# Mutants of a minibinder against a DUF4259 domain-containing protein

The target is a DUF4259 domain-containing protein from Pseudomonadota.

Target sequence: MGAWSHEPFGNDTACDWAYELENQSDLGYIEATIDRALSEGEEYLEAPEGEEGIAAVEVIAQALGKGTQNDSYTESTLEWVLKVKPVITDELRAKALKFLEVVASENSELLELWCEDGDDSPWLATIESLKTAVSI

Starting binder sequence: DLFRFVLTPGVIVRLKENFTEEEIREILEAIEEYLEELLLEGEELGGFYDVYKLISGSLIKVSIYVERFFDEEDRAYKYKVRIVSFREV

Folding the sequences together gives this model.
């Protein structure tokens, strides 16, 4: 299934990431995903790492009751949130917001891919919705 | 000429890590052939597509995004084709 929408779980990379989340019992995997993306984003954030970071932030939004996507592709992550009941700290929300700035920055392959002409892209709308969802 | 590929530096690097220059050319040609077939069938192109190509015994799925645009120089509609991702399936 490659990619089929601009939503957080609209591509194979995000869905593969979600499959691995099913094996986790706390926020460690989500935090590591965002930390890796932030570390790589100091030079060049490649699209796969960007997509995983977006997926991780969507799960944080789900845990806050503010998920931005609700369909069959989000069933397993919502089940995970309801089972684990992770506590989202202000520190993690701030980190998620920093990631969203980075993924929409000049160092991001996903920005290059979707916003090459500086246009108003549906992908940017996804990023902005996530910013709203996780903002303190 | 009808299709203008949009390849990010990251996609270019990942393609070169996995394929020879000739294999990459075959992938791009497969994408063009697939889209031309859809146009001949009367489809209005736009949005996400998956294109499959056998390369050195491996079936490669290439996910693309197609957007129609008006080319001011040629005064004609053309298609941007963004390569979003690829994987062996």
């Amino acid at each position: 299934m490659g990619a089929w929408s601009h939503e957080p779980f609209g591509n194979d990379t995000a869905c593969d990431w979600a499959y691995e989340l099913e094996n986790q019992s706390d926020l460690g995997y989500i935090e590591a995903t965002i930390d890796r993306a932030l570390s790589e984003g100091e030079e060049y954030l490649e699209a796969p790492e960007g997509e995983e970071g977006i997926a991780a932030v969507e799960v944080i939004a789900q845990a806050l009751g503010k998920g931005t996507q609700n369909d069959s592709y989000t069933e397993s992550t919502l089940e995970w949130v309801l089972k684990v009941k992770p506590v989202i700290t202000d520190e993690l929300r701030a980190k998620a917001l920093k990631f969203l700035e980075v993924v929409a920055s000049e160092n991001s392959e996903l920005l290059e891919l979707w916003c090459e002409d500086g246009d108003d892209s549906p992908w940017l709308a996804t990023i902005e919705s996530l910013k709203t969802a996780v903002s303190i | 000429d009808l299709f203008r590929f949009v390849l990010t530096p990251g996609v270019i690097v990942r393609l070169k890590e996995n394929f020879t220059e000739e294999e990459i050319r075959e992938i791009l040609e497969a994408i063009e052939e697939y889209l031309e077939e859809l146009l001949l069938e009367g489809e209005e192109l736009g949005g996400f597509y998956d294109v499959y190509k056998l390369i050195s015994g491996s079936l490669i799925k290439v996910s693309i995004y197609v957007e129609r645009f008006f080319d001011e120089e040629d005064r004609a509609y053309k298609y941007k084709v963004r390569i979003v991702s690829f994987r062996e399936v």

All structures and binding changes are computed rather than measured, and reflect how a structure prediction model rates each mutant's interface.

## R14H, K80I and V84E

With R14H, K80I and V84E in the starting binder, predicted affinity falls sharply. Originally, R14 in helix 1 forms salt bridges with target E46 and E109 and rests against P48. On binder strand 4, K80 pairs with target E116 and D117, while V84 lies against target W114. The mutant cannot be placed reliably. Removing positive charges and adding a negative one probably suits this acidic surface poorly, although the individual effects are not separated.

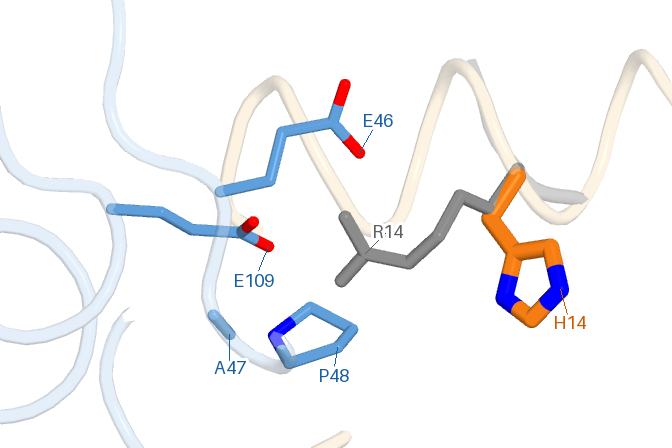
R14H is overlaid on the earlier pose, with the old side chain in gray, the new one in orange and target E46, A47, P48 and E109 in blue. Here and below, any dashes link polar atoms that lie close in one sampled model; a bond that most other predictions lack is treated as absent in the text.

## F48Y, Y65K and R87P

Combining F48Y, Y65K and R87P causes a large fall in predicted affinity. In the starting binder, F48 on strand 2 sits against target A3, W4, S5, H6 and W114, and Y65 on strand 3 also meets target W114. Binder R87, on strand 4, pairs with target D12 and D16. No dependable pose emerges. The mutations alter an aromatic cluster, remove a charge and put proline in a strand, any of which could contribute.

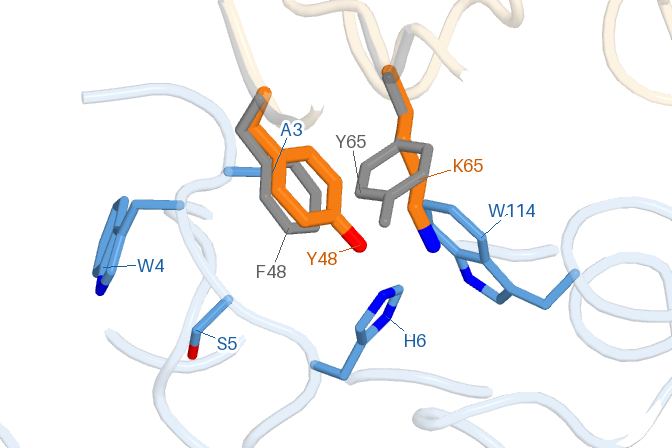
F48Y and Y65K are overlaid on the earlier pose beside target A3, W4, S5, H6 and W114.

## I83L

With I83L alone, predicted affinity rises sharply, and this mutant becomes the best design so far. Either side chain at this strand 4 position only grazes target L113, and the neighboring binder residue R82 loses its packing against that leucine. The contacts do not explain the gain.

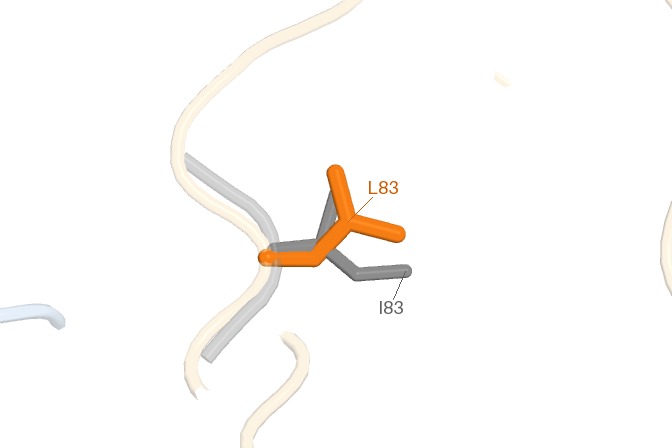
I83L is shown with no target residue near enough to draw.

## F48V, Y65L and K80Y

Adding F48V, Y65L and K80Y to the I83L design makes predicted affinity fall steeply. Beforehand, binder F48 and Y65 both contact target W114, and binder K80 pairs with target E116 and D119. The mutant's placement is uncertain. Smaller aliphatic side chains may cover the tryptophan less well than rings do, and tyrosine cannot supply the lysine's charge.

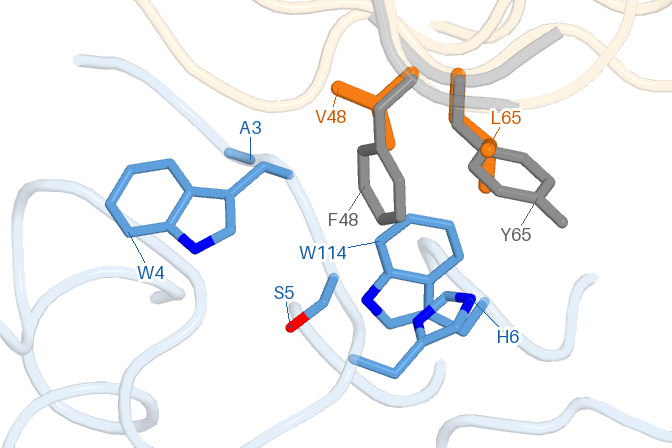
F48V and Y65L appear on the earlier pose with target A3, W4, S5, H6 and W114.

## P9V, Y65E and K80Y

The mutant carrying P9V, Y65E and K80Y falls far below the best design so far in predicted affinity. Binder P9, in helix 1, only brushes target Y44 and E112, whereas binder Y65 lies against target W114 and binder K80 reaches target E116 and D119. The new contacts cannot be assigned with confidence. Lost aromatic packing and a more negative binding face are plausible causes.

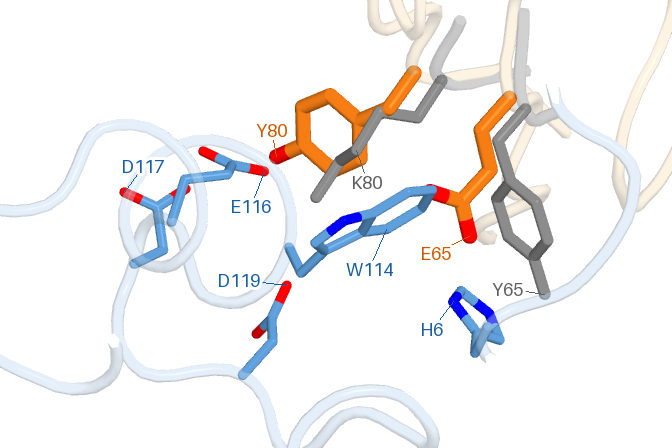
K80Y and Y65E are superimposed on the earlier pose near target H6, W114, E116, D117 and D119.

## F48Y

F48Y on its own produces a large fall in predicted affinity. The phenylalanine nestles between target W114 and the loop from A3 to H6, while the tyrosine mutant has no reliable pose. The only addition is a hydroxyl at the ring's tip, which suggests that this spot lacks either room or a hydrogen-bond partner for it.

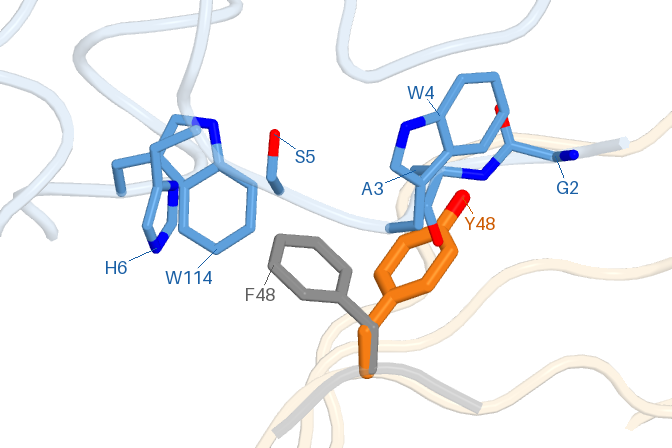
F48Y is overlaid on the earlier pose among target G2, A3, W4, S5, H6 and W114.

## K80R

When K80R is introduced, predicted affinity falls. The lysine forms salt bridges with target E116 and D119, but the arginine makes only glancing contact with target D117. Binder V6 also loses its packing against target E116. Since the charge is unchanged, the placement of the charged group appears to matter here.

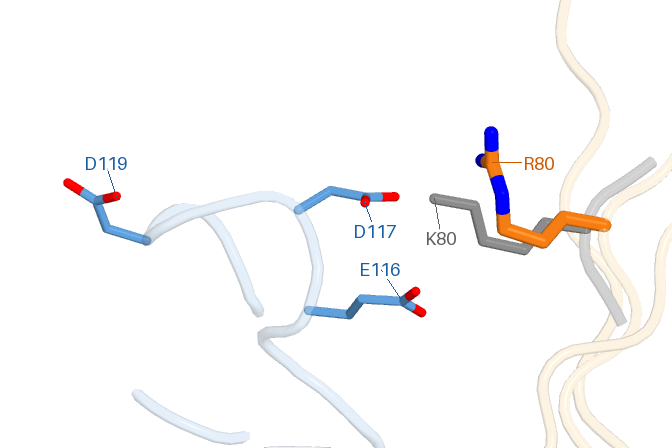
K80R is shown beside target E116, D117 and D119.

## R14V

For R14V, predicted affinity falls steeply. The arginine extends from helix 1 to pair with target E46 and E109 and lie against P48. The mutant yields no trustworthy complex, probably because a short, uncharged valine can neither reach nor complement those carboxylates.

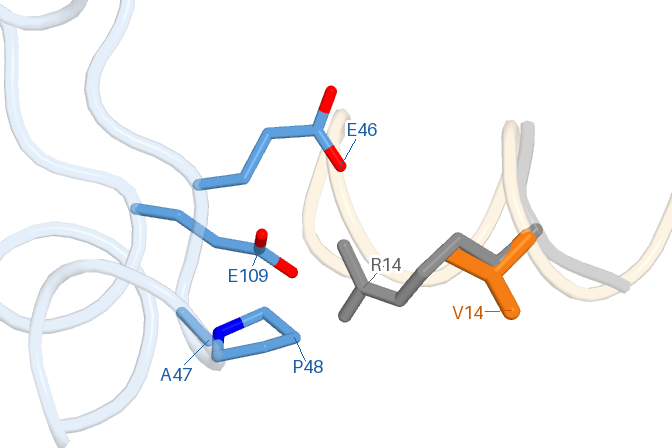
R14V appears on the earlier pose with target E46, A47, P48 and E109.

## G10L, K61H and V84Y

Together, G10L, K61H and V84Y bring a large fall in predicted affinity. Before mutation, the backbone of binder G10 hydrogen-bonds to target Y44, binder K61 engages target M1 and D12, and binder V84 contacts target L113 and W114. The mutant's binding mode is unresolved. Extra bulk at positions 10 and 84 could crowd the interface, and a mostly neutral histidine would be a poor partner for the aspartate.

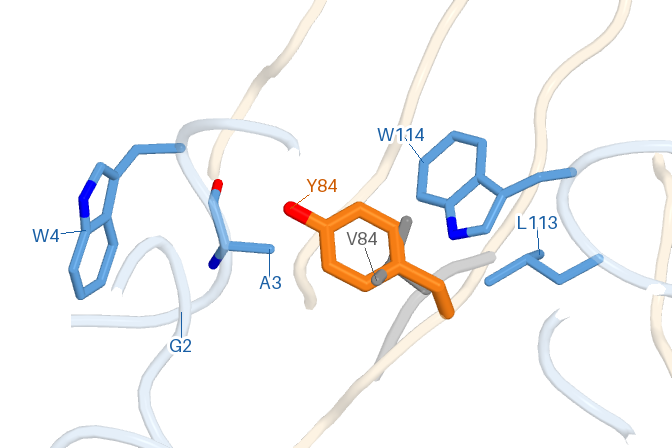
V84Y is superimposed on the earlier pose near target G2, A3, W4, L113 and W114.

## K61R

With K61R added to the I83L design, predicted affinity rises, and both mutations are carried forward. On strand 3, the lysine forms a salt bridge with target D12, packs against target M1 and hydrogen-bonds to its backbone. Arginine keeps the salt bridge and packing but loses the hydrogen bond. Its broad guanidinium group may pair better with the aspartate, although no new contact accounts for the gain.

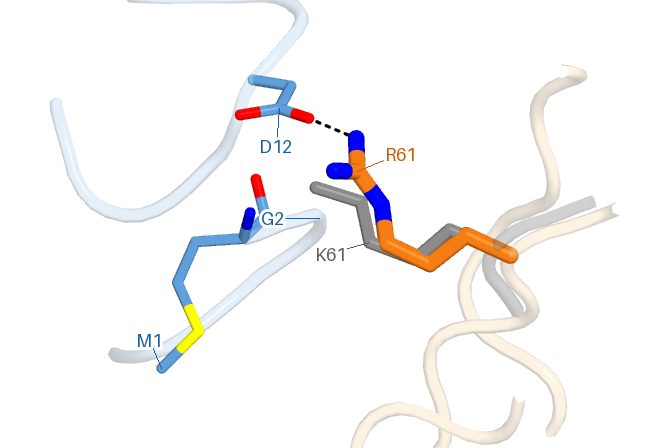
K61R is shown with target M1, G2 and D12.

## R87H

R87H makes predicted affinity fall sharply from the best design so far. The arginine's salt bridges with target D12 and D16 give way to histidine packing against target M1 and hydrogen-bonding to its backbone. Elsewhere, binder R14 loses its packing with target P48. The new contacts apparently cannot make up for the lost charge pairing with the target helix.

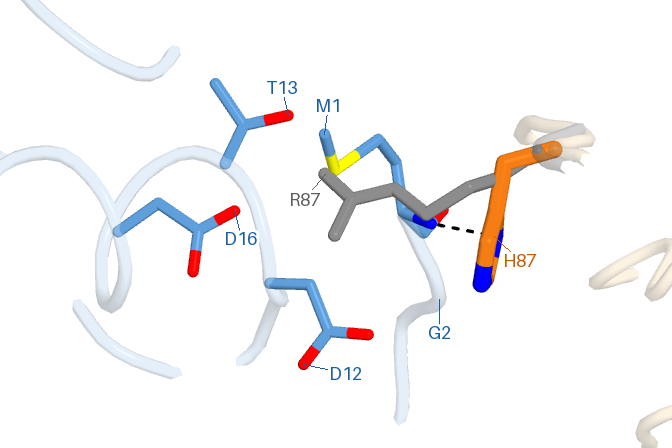
R87H is shown near target M1, G2, D12, T13 and D16.

## T8R

In the T8R mutant, predicted affinity falls by a wide margin. The threonine, in the loop before binder helix 1, hydrogen-bonds to target E109 and fits against E109, E112 and L113. With arginine, the binder cannot be positioned confidently. Although the nearby glutamates might attract a positive charge, the site seems too confined for so long a side chain.

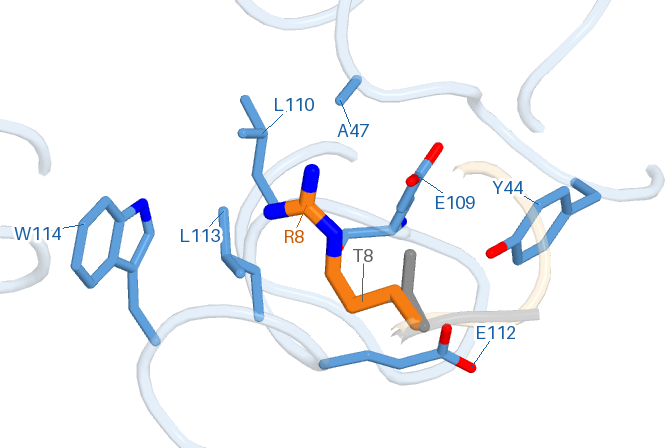
T8R is overlaid on the earlier pose near target residues including Y44, E109, E112 and L113.

## T8K, G10N and F48N

The combination of T8K, G10N and F48N leads to a steep fall in predicted affinity. It replaces the binder's threonine beside target E109, its glycine beside target Y44 and its phenylalanine against target W114, and no reliable pose results. Two small residues grow and a hydrophobic ring becomes a small polar amide, so crowding and lost packing are both possible.

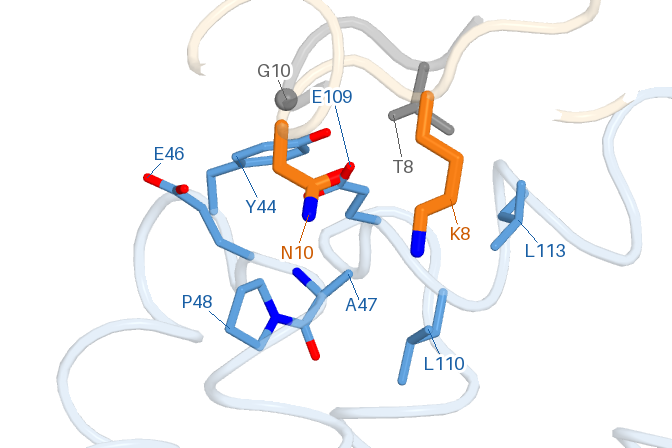
T8K and G10N appear on the earlier pose with target residues including Y44, E46, E109 and L113.

## P9K, V11I and V84I

With P9K, V11I and V84I, predicted affinity rises, and all three join I83L and K61R in the best design so far. Where the proline made only marginal contact, binder K9 lies against target Y44 and hydrogen-bonds through its backbone to target E112. Unlike proline, lysine has a backbone NH to donate. Binder I11 keeps the valine's backbone hydrogen bond to target E109. Binder I84 extends the valine's packing from target W114 to A3 and L113 as well. Positions 9 and 84 both offer plausible explanations, but neither mutation is tested alone.

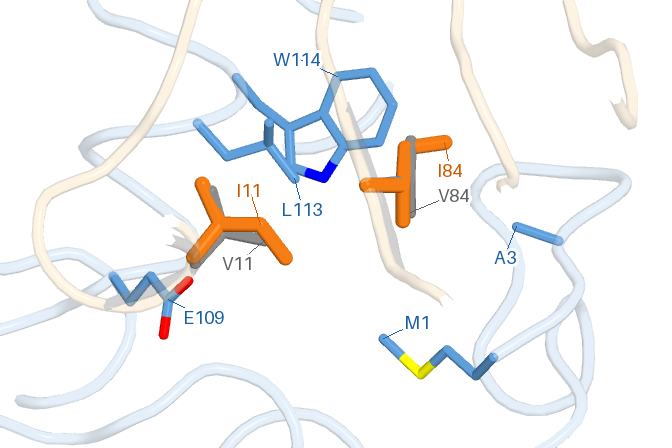
V84I and V11I are shown with target M1, A3, E109, L113 and W114.

## D1S, E22R and L28K

D1S, E22R and L28K leave predicted affinity essentially unchanged and are not retained. Position 1 is at the binder's N terminus, and positions 22 and 28 are in helix 2. None contacts the target consistently, before or after mutation. Positive charge added away from the interface appears to offer little, even against an acidic target.

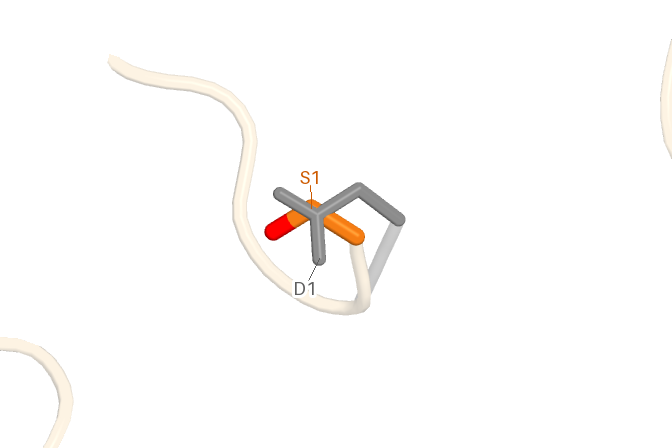
D1S is shown with no target residue close enough to include.

## G10Y

Introducing G10Y causes predicted affinity to fall sharply. The tyrosine packs against target Y44, E46 and E109, but the glycine's backbone hydrogen bond to Y44 disappears. Binder I11 also loses its hydrogen bond to target E109, and binder R14 its salt bridges with target E46 and E109. The ring seems to wedge between helix 1 and its polar partners, costing more than the packing returns.

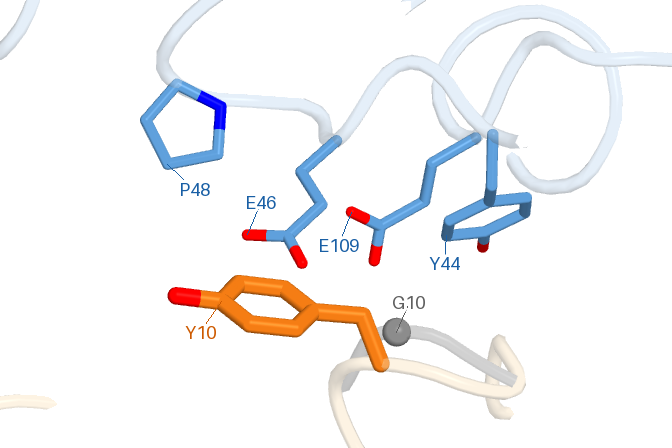
G10Y is shown among target Y44, E46, P48 and E109.

## F48W

With F48W, predicted affinity holds about level, so the best design so far keeps F48. Tryptophan contacts the same target residues, A3 to H6 and W114, and adds a hydrogen bond to the backbone of target W4. Binder D50 gains contacts with target M1 and G2, and binder R87 gains packing against target D12, while binder S85 loses its hold on target M1. The site appears to accept a larger ring through adjustments that roughly cancel.

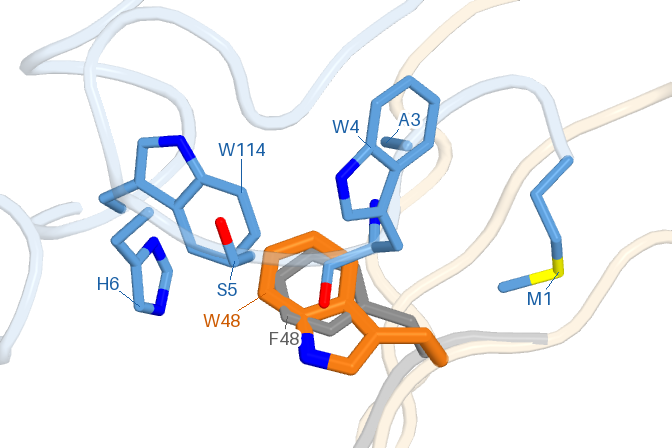
F48W is shown beside target M1, A3, W4, S5, H6 and W114.

## T8R, K9Y and F48W

When T8R, K9Y and F48W are combined, predicted affinity falls steeply. Beforehand, binder T8 and K9 engage target Y44, E109, E112 and L113 between them, and binder F48 sits by target W114. The mutant has no dependable pose. T8R is the likeliest cause, since it is damaging alone in an earlier design while F48W alone is tolerated. The effect of K9Y is unknown.

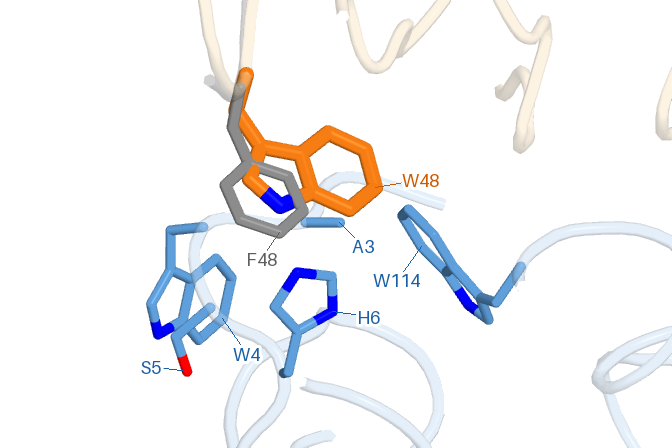
F48W is overlaid on the earlier pose with target A3, W4, S5, H6 and W114.

## The resulting design

The best design overall carries P9K, V11I, K61R, I83L and V84I. Its predicted affinity is far above that of the starting binder, and its interface is modelled with confidence.

Final binder sequence: DLFRFVLTKGIIVRLKENFTEEEIREILEAIEEYLEELLLEGEELGGFYDVYKLISGSLIRVSIYVERFFDEEDRAYKYKVRLISFREV

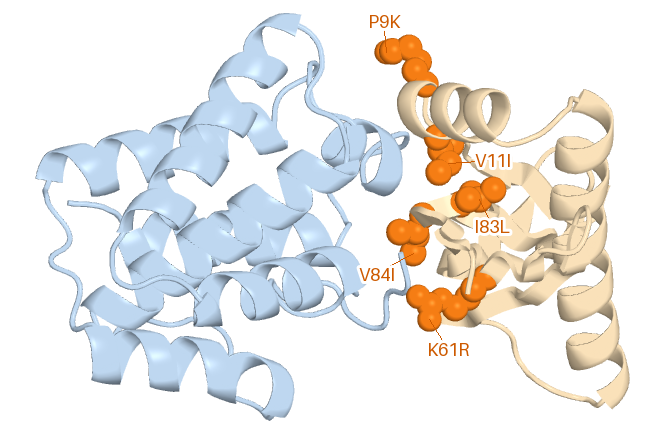
The final complex is shown with the target in pale blue, the binder in pale orange and the side chains changed by P9K, V11I, K61R, I83L and V84I as orange spheres.

## What the predictions favor

The predictions favor a hydrophobic patch on the binder's strands, facing target W114, L113 and the N-terminal loop. Binder position 48 suits phenylalanine or tryptophan, but not tyrosine. Binder Y65 and I84 complete the patch, although these positions are varied only alongside others. Leucine is strongly preferred to isoleucine at binder position 83, for reasons the contacts leave open. Around the patch, binder R82 hydrogen-bonds to the backbone of target L113, and binder S63, S85 and F86 to that of target M1; none of these is tested by mutation.

Around the start of binder helix 1, the models favor small residues, T8 and G10, which probably let the backbone approach target Y44 and E109. Binder K9 and I11 also bond through their backbones, and are favored as a group with I84.

Long, positively charged side chains are favored where they meet particular carboxylates: binder R14 with target E46 and E109, binder R61 with target D12, and binder R87 with target D12 and D16. The choice depends on the site, since arginine does better at position 61 and lysine at position 80, though K80 is not among the final design's main contacts. The predictions argue against bulk at binder positions 8 and 10, a ring hydroxyl at 48, and loss of the arginines at 14 and 87.